Biochemist: The target is the bleomycin resistance protein from Rhodobacterales: MRLGRATPILRMFDEGKAREFYVDWLQFKVQFEHRFGANMPLYLGLVRDDLELHLSEHHGDTTPGTRVRLAVDGIHAFYDDIASRRYAFLRPGAPQKQEWGEWDLTLTDPFGNKLTFYENMQ

The starting nanobody, numbered sequentially along its chain, is: QVKLEESGGGLVQAGGSLRLSCAASGRTFRIRRMGWFRQTPGKERELVAAINWTDDDTHYADSVKGRFTISRDNAKSTVYLQMNSLKPEDTAVYYCAAQDYFEFKAYWGPGTQVTVSS

Structure prediction before any mutation:
Amino acid sequence: MRLGRATPILRMFDEGKAREFYVDWLQFKVQFEHRFGANMPLYLGLVRDDLELHLSEHHGDTTPGTRVRLAVDGIHAFYDDIASRRYAFLRPGAPQKQEWGEWDLTLTDPFGNKLTFYENMQ
Amino acid sequence: QVKLEESGGGLVQAGGSLRLSCAASGRTFRIRRMGWFRQTPGKERELVAAINWTDDDTHYADSVKGRFTISRDNAKSTVYLQMNSLKPEDTAVYYCAAQDYFEFKAYWGPGTQVTVSS
Repeated sequence: MRLGRATPILRMFDEGKAREFYVDWLQFKVQFEHRFGANMPLYLGLVRDDLELHLSEHHGDTTPGTRVRLAVDGIHAFYDDIASRRYAFLRPGAPQKQEWGEWDLTLTDPFGNKLTFYENMQ
Repeated sequence: QVKLEESGGGLVQAGGSLRLSCAASGRTFRIRRMGWFRQTPGKERELVAAINWTDDDTHYADSVKGRFTISRDNAKSTVYLQMNSLKPEDTAVYYCAAQDYFEFKAYWGPGTQVTVSS
């Protein structure tokens, strides 16, 4: 038996704002989406490279304002990539060196979720 | 997989009432919510009402608000649709549906006819 990777489910309150942040700016691709019926909550599956995240408008799927830590190989290149594109509501700061031996960069999405991208120093 | 079976359809006069039932069996722990859809010939299936499996949040089509009430009994894995003040426009095949929590899709029942006569 072997446990695998986690797929975080993050709270989403607005499809348009989610797509601007995750798809247009951060360049995730929509792997799938599902809505039970008209005006019902949306569920989005997002992927970029090996990273998979889900966004849910469903009340009971997750708690808003959570933090996830997301491993990156090449965090400075990642910063350069996202800094090269405009996002109307946030300008990212450069990765910060942490005393415990990592570089990290935290982005807050439109719903208060915190994405902490990190790379261990070796 | 989840299997759904509807009951309670039939013929009723305008202004009357019917109560539909939908029993779920199989892997019912997968159900996120259940609902009722309806379809008339030549039209797309439309959502009538839905209810969450773990709380009592409900959703209704504007055309049925105040007349229809959805409810559930988790112990029986069953959802109900109480249809009051029925109109001829409510005539349709009514389908029970369950949204799968893990596979992001819906399961469907075979449907039950509701006919409202003038």

Structural biologist: Every structure and binding effect here is a computed prediction, not a measurement.

Biochemist: The binder's CDR1 residue Arg33 lies against target Phe36 and Met40 and hydrogen-bonds to His58. Is Arg33Phe predicted to be a poorer binder?

Structural biologist: No, a better one, and it becomes the incumbent. The ring touches all three residues, probably suiting this largely nonpolar patch better than a charge does.

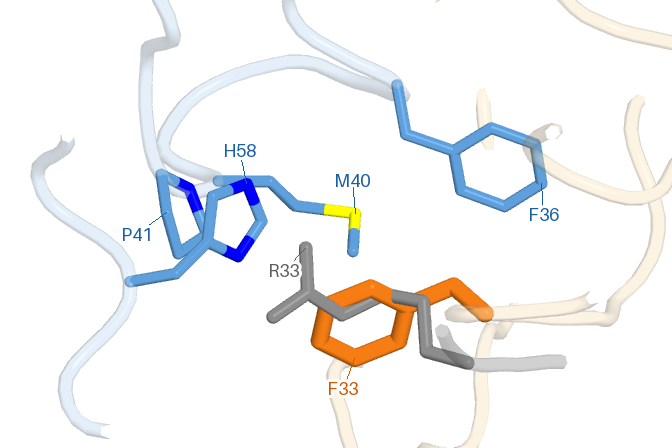
Arg33Phe, with the old side chain gray, the new one orange, and target Phe36, Met40, Pro41 and His58 blue. Only one of the repeated predictions is pictured each time, with dashes for its possible hydrogen bonds; the text goes by what most predictions agree on, which may be fewer bonds.

Biochemist: Next door, binder Arg32 hydrogen-bonds to target His58 and forms a salt bridge with Asp61. Is binding preserved with Arg32Tyr?

Structural biologist: No, predicted binding falls sharply. No reliable pose emerges, though losing the charge pair is a plausible cause.

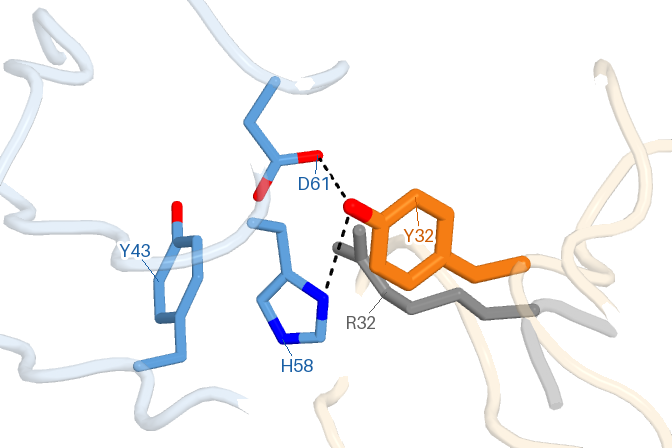
Arg32Tyr beside target Tyr43, His58 and Asp61.

Biochemist: In CDR3, Gln99 hydrogen-bonds to target His34 and touches Phe36. Is Gln99Phe predicted to bind more strongly?

Structural biologist: No, far more weakly. Its placement is uncertain, but the ring may be too bulky for a site that suits a flexible, polar side chain.

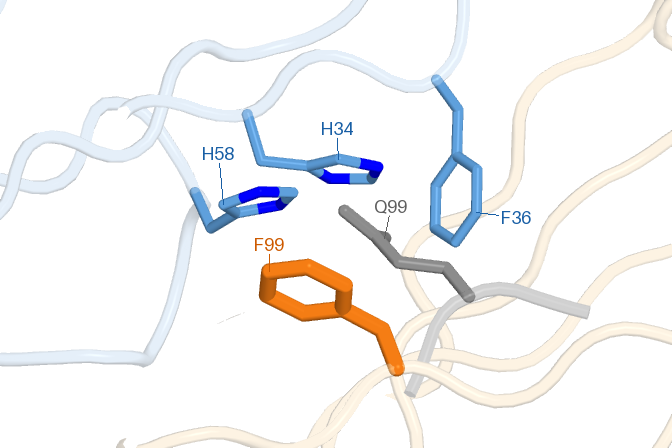
Gln99Phe beside target His34, Phe36 and His58.

Biochemist: Arg32Lys/Met34Phe/Gln99Tyr changes both those positions plus binder Met34, which grazes target Phe36. Which way does predicted affinity shift?

Structural biologist: Steeply downward, with no dependable pose. An aromatic at 99 is again suspect, but the three mutations can't be separated.

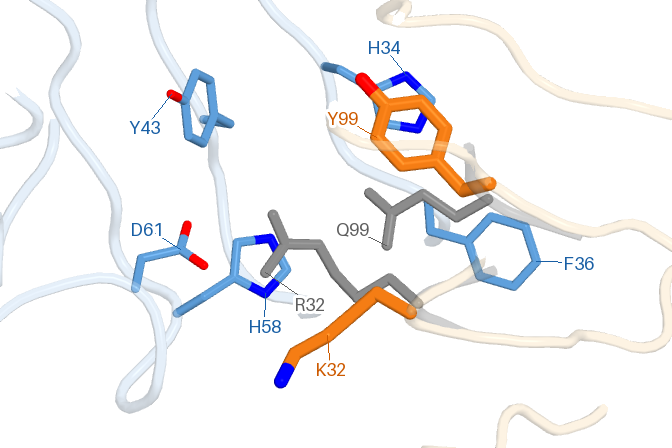
Gln99Tyr and Arg32Lys overlaid on the earlier pose, near target His34, Phe36, His58 and Asp61.

Biochemist: Ala50 in CDR2 contacts target Phe36 and Met40, while Ala98 in CDR3 just brushes Phe36. Is Ala50Trp/Ala98Val a poorer binder than the incumbent?

Structural biologist: Yes, it's predicted to be much poorer, and it can't be placed confidently. Tryptophan may overfill alanine's space, though valine could contribute.

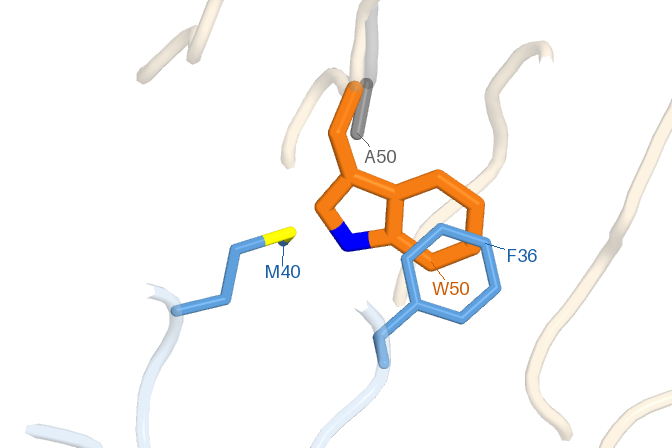
Ala50Trp overlaid on the earlier pose, near target Phe36 and Met40.

Biochemist: In CDR3, Tyr101 skims target Asp61, and Ala106 skims His34 and Phe36. Does binding survive Tyr101Arg/Ala106Asn?

Structural biologist: It's predicted to improve, so both mutations carry forward. Asn106 hydrogen-bonds to target His34 and the Phe36 backbone, while Arg101 finds no steady partner. Framework Leu47 also shifts from target Gly37 to Phe36. The new hydrogen bonds are a plausible explanation, but neither mutation is isolated.

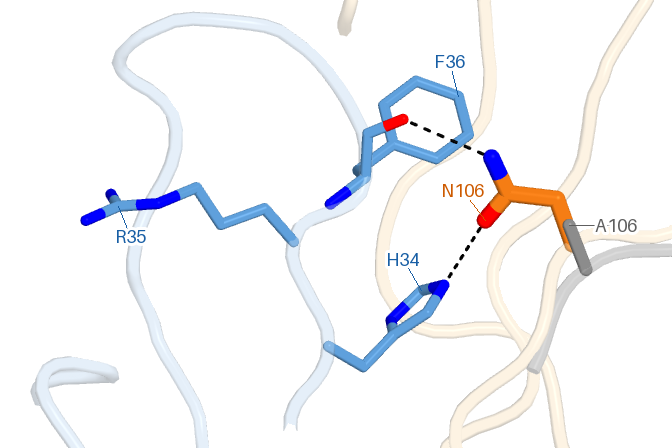
Ala106Asn beside target His34, Arg35 and Phe36.

Biochemist: Gly35 in CDR1 scarcely reaches target Phe36. Is Gly35Tyr expected to bind more tightly?

Structural biologist: No, far more weakly, and without a trustworthy pose. There is probably no room for a ring there.

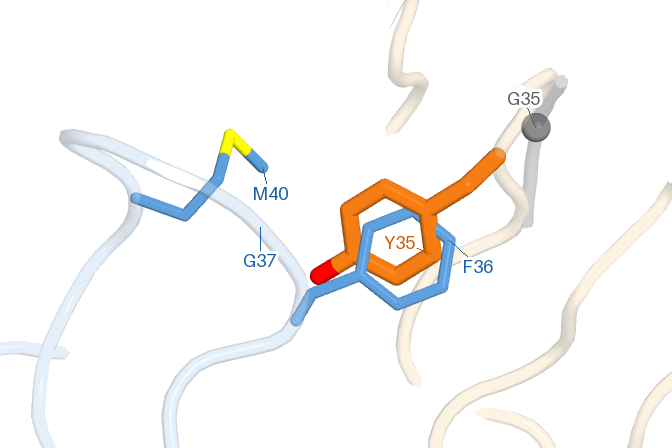
Gly35Tyr overlaid on the earlier pose, near target Phe36, Gly37 and Met40.

Biochemist: Binder Arg32 still holds target His58 and Asp61. Where does Arg32Tyr move affinity in this incumbent?

Structural biologist: Downward, the prediction says. Tyrosine touches both residues and hydrogen-bonds to Asp61, but that neutral bond apparently can't replace the salt bridge and the bond to His58.

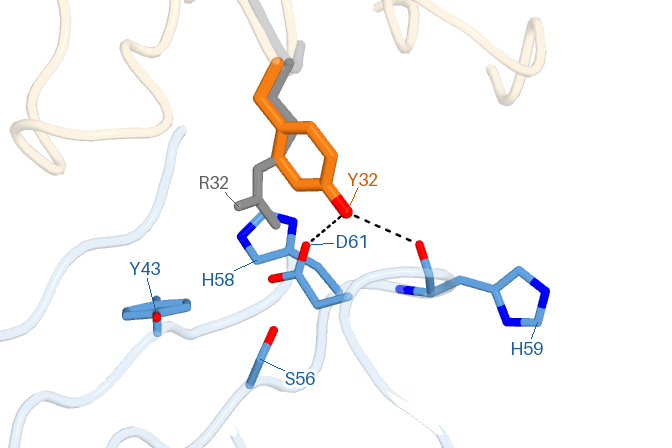
Arg32Tyr near target Tyr43, Ser56, His58 and Asp61.

Biochemist: Binder Phe33 covers target Phe36, Met40, Pro41 and His58, and binder Gln99 bonds to target His34. Is Phe33Arg/Gln99Glu a poorer binder?

Structural biologist: No, it's modelled as about equivalent, and the incumbent stays. Arg33 loses Pro41 but hydrogen-bonds to His58, while Glu99 keeps glutamine's contacts. That doesn't explain why phenylalanine's earlier advantage disappears.

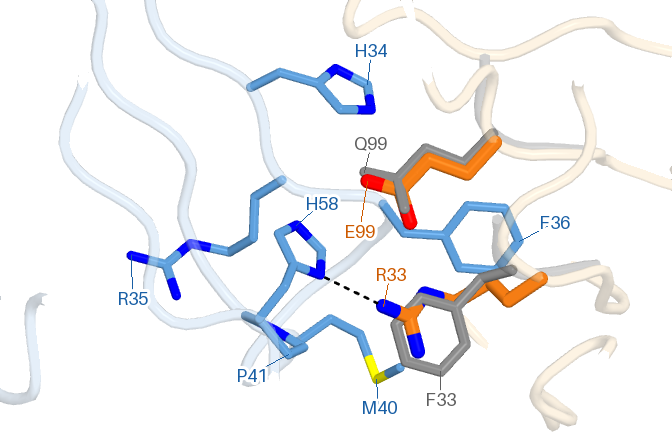
Phe33Arg and Gln99Glu near target His34, Phe36, Met40 and His58.

Biochemist: Arg32Lys/Phe33Leu alters the CDR1 pair that grips target Asp61, His58 and the Phe36 patch. Is binding preserved?

Structural biologist: No, predicted binding is reduced. Lys32 keeps the salt bridge but loses the His58 hydrogen bond, and Leu33 reaches only Phe36. Either loss could matter, despite a new contact between binder Phe104 and target His54.

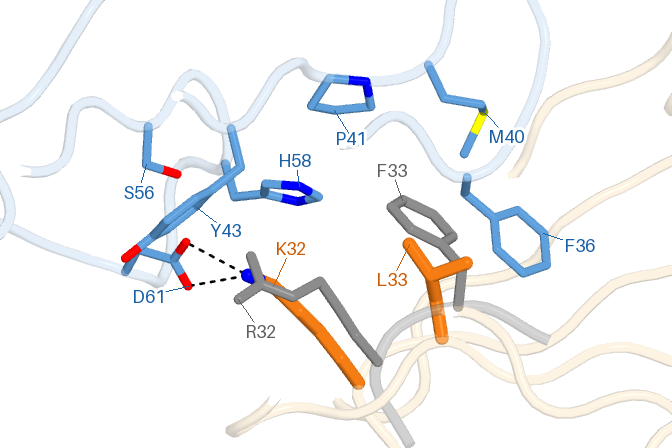
Phe33Leu and Arg32Lys near target Phe36, Met40, His58 and Asp61.

Biochemist: Binder Gln99 meets target His34 and Phe36, while binder Arg101 has no stable contact. Is Gln99Glu/Arg101Leu predicted to bind more strongly?

Structural biologist: No, it appears comparable and isn't kept. Glu99 rests against both residues without the hydrogen bond, suggesting that bond is dispensable. Leu101 is likewise without a partner.

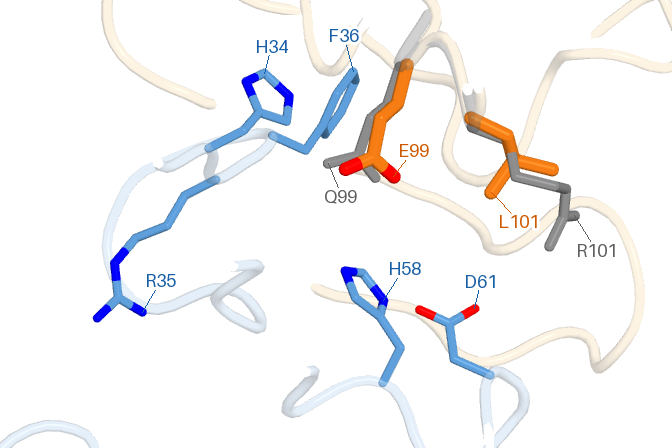
Gln99Glu and Arg101Leu near target His34, Phe36 and Asp61.

Biochemist: On the binder, Phe33 spans the target's Phe36 patch, Asp55 in CDR2 has no steady contact, and Lys105 in CDR3 grazes target His34. Which way does Phe33Leu/Asp55Val/Lys105Arg shift affinity?

Structural biologist: Computed affinity drops. Val55 and Arg105 only brush target His59 and His34, respectively. Leu33 again loses Met40, Pro41 and His58, a likely cause, though it never appears alone.

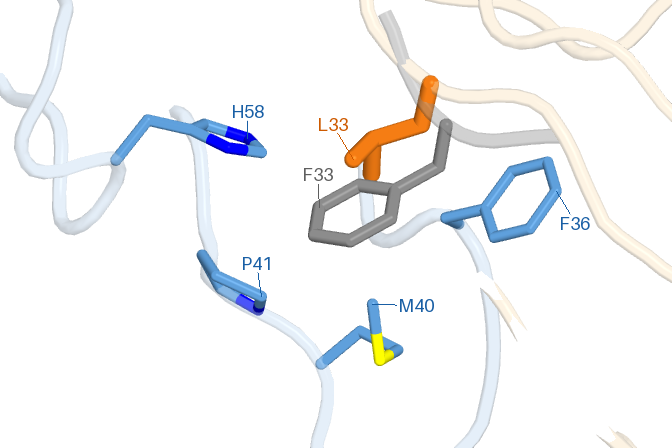
Phe33Leu beside target Phe36, Met40, Pro41 and His58.

Biochemist: Arg32Leu replaces the binder's partner for target His58 and Asp61. Is that design a poorer binder?

Structural biologist: Yes, by prediction. Leucine still leans on His58 but makes neither polar interaction, so packing alone seems insufficient here.

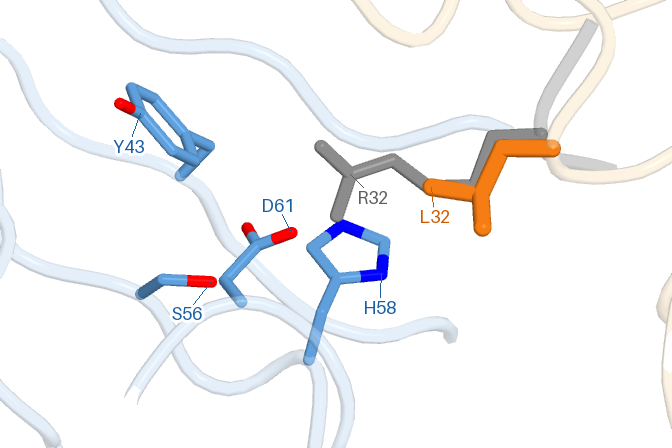
Arg32Leu near target Tyr43, Ser56, His58 and Asp61.

Biochemist: Binder Asp55 makes no lasting target contact. Does binding hold with Asp55Phe?

Structural biologist: Yes, predicted binding is essentially preserved, and the incumbent stays. The ring meets target His59, perhaps too peripherally to help.

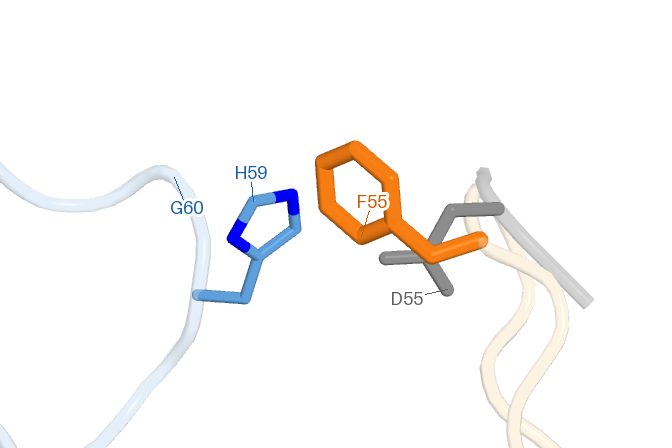
Asp55Phe beside target His59 and Gly60.

Biochemist: Binder Phe33 sits against target Phe36, Met40, Pro41 and His58. Is Phe33Tyr expected to bind more strongly?

Structural biologist: No, about equally, so phenylalanine remains. Tyrosine covers the same residues, although binder Arg32 loses its hydrogen bond to His58. The shared ring seems to be what counts.

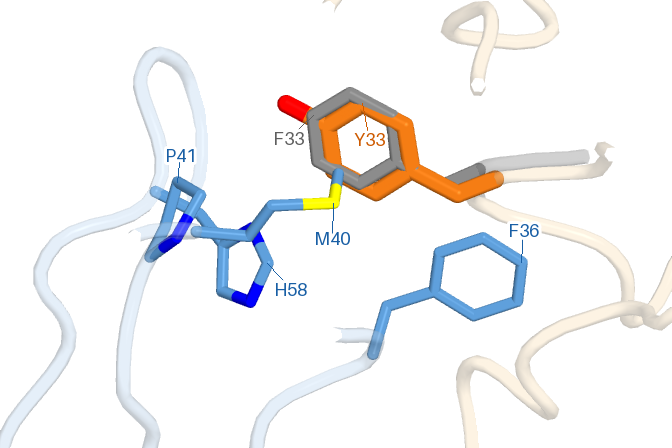
Phe33Tyr beside target Phe36, Met40, Pro41 and His58.

Biochemist: Asp56 in CDR2 and Asp100 in CDR3 lack steady contacts, while binder Gln99 engages target His34 and Phe36. Where does Asp56Gly/Gln99Glu/Asp100Gly take predicted affinity?

Structural biologist: Upward, making this the incumbent. Neither glycine engages the target, and Glu99 packs without the hydrogen bond. However, binder Arg101 now forms a salt bridge with target Asp61, and binder Phe102 reaches target Ile9 and Tyr43. Glycine may let CDR3 settle differently, but no single mutation can take the credit.

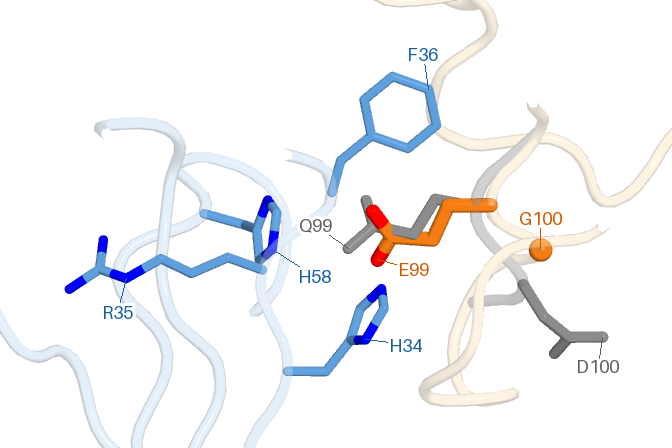
Gln99Glu and Asp100Gly near target His34, Arg35, Phe36 and His58.

Biochemist: Binder Ala50 touches target Phe36 and Met40. In CDR3, Phe102 touches target Ile9, Tyr43 and Asp61, and Phe104 touches target Phe32 and Tyr43, with a backbone hydrogen bond to His34. Is Ala50Asn/Phe102Leu/Phe104Tyr a poorer binder?

Structural biologist: Yes, it's predicted to be. Asn50 keeps alanine's contacts, but Leu102 hardly reaches the target, and Tyr104 gains target His54 while losing the backbone bond. Binder Leu47 and His59 also lose target Phe36 and Met40, respectively. These losses probably outweigh new contacts elsewhere with His34.

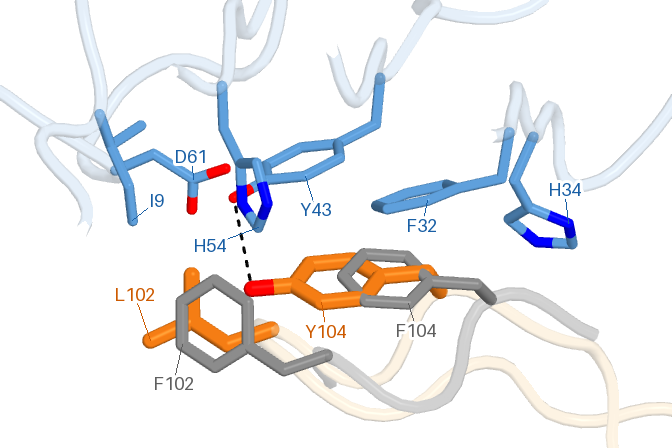
Phe104Tyr and Phe102Leu near target Ile9, Phe32, Tyr43 and His54.

Biochemist: Binder Asn106 hydrogen-bonds to target His34 and the Phe36 backbone. Is binding preserved with Asn106Val?

Structural biologist: No, predicted binding weakens. Valine still touches Phe36, but its side chain can't hydrogen-bond, and binder Leu47 slips off Phe36. A new bond from binder Glu99 to His34 apparently doesn't compensate.

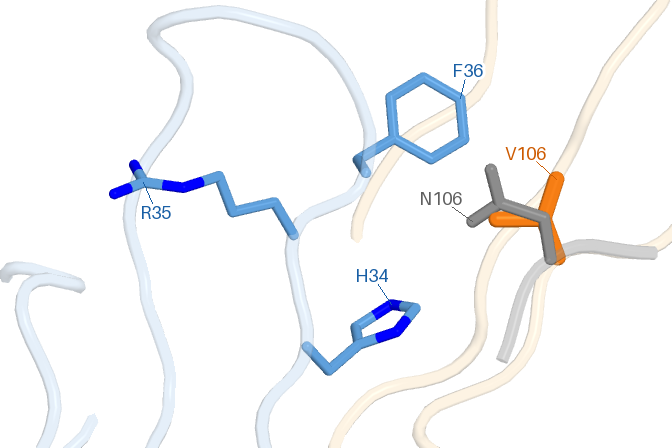
Asn106Val beside target His34, Arg35 and Phe36.

Biochemist: Which design comes out best overall?

Structural biologist: Arg33Phe/Asp56Gly/Gln99Glu/Asp100Gly/Tyr101Arg/Ala106Asn, which is predicted to bind far better than the start, with a confidently modelled interface. Its sequence is: QVKLEESGGGLVQAGGSLRLSCAASGRTFRIRFMGWFRQTPGKERELVAAINWTDGDTHYADSVKGRFTISRDNAKSTVYLQMNSLKPEDTAVYYCAAEGRFEFKNYWGPGTQVTVSS

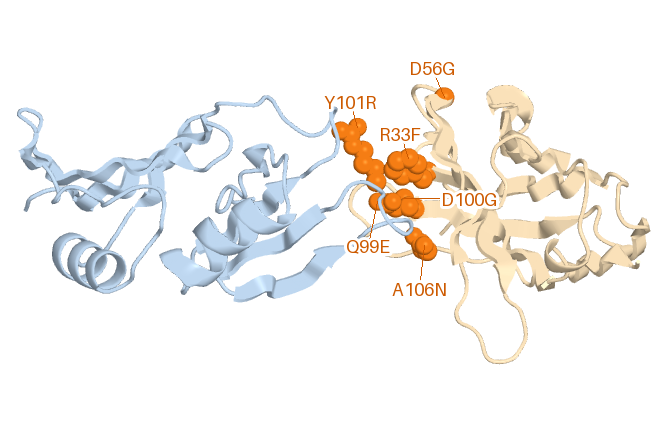
The final complex, with the target pale blue, the binder pale orange and the mutated side chains as orange spheres.

Biochemist: So what does this target want from a binder?

Structural biologist: The predictions favor nonpolar packing around target Phe36 and Met40, flanked by polar anchors. On the binder, that means phenylalanine or tyrosine at 33, supported by Phe37, Leu47, Ala50, His59 and Ala97. Arg32 anchors target His58 and Asp61, and binder Asn106 bonds to target His34 and the Phe36 backbone.

In CDR3, glutamine or glutamate suits 99. The favored loop, which includes Gly100, brings Arg101 to target Asp61 and lays Phe102 and Phe104 across target Ile9, Phe32 and Tyr43.

The predictions argue against tyrosine or leucine at binder position 32, valine at 106 and, less directly, leucine at 33. Above all, they disfavor crowding target Phe36: every design with an aromatic at binder position 35, 50 or 99 fares far worse.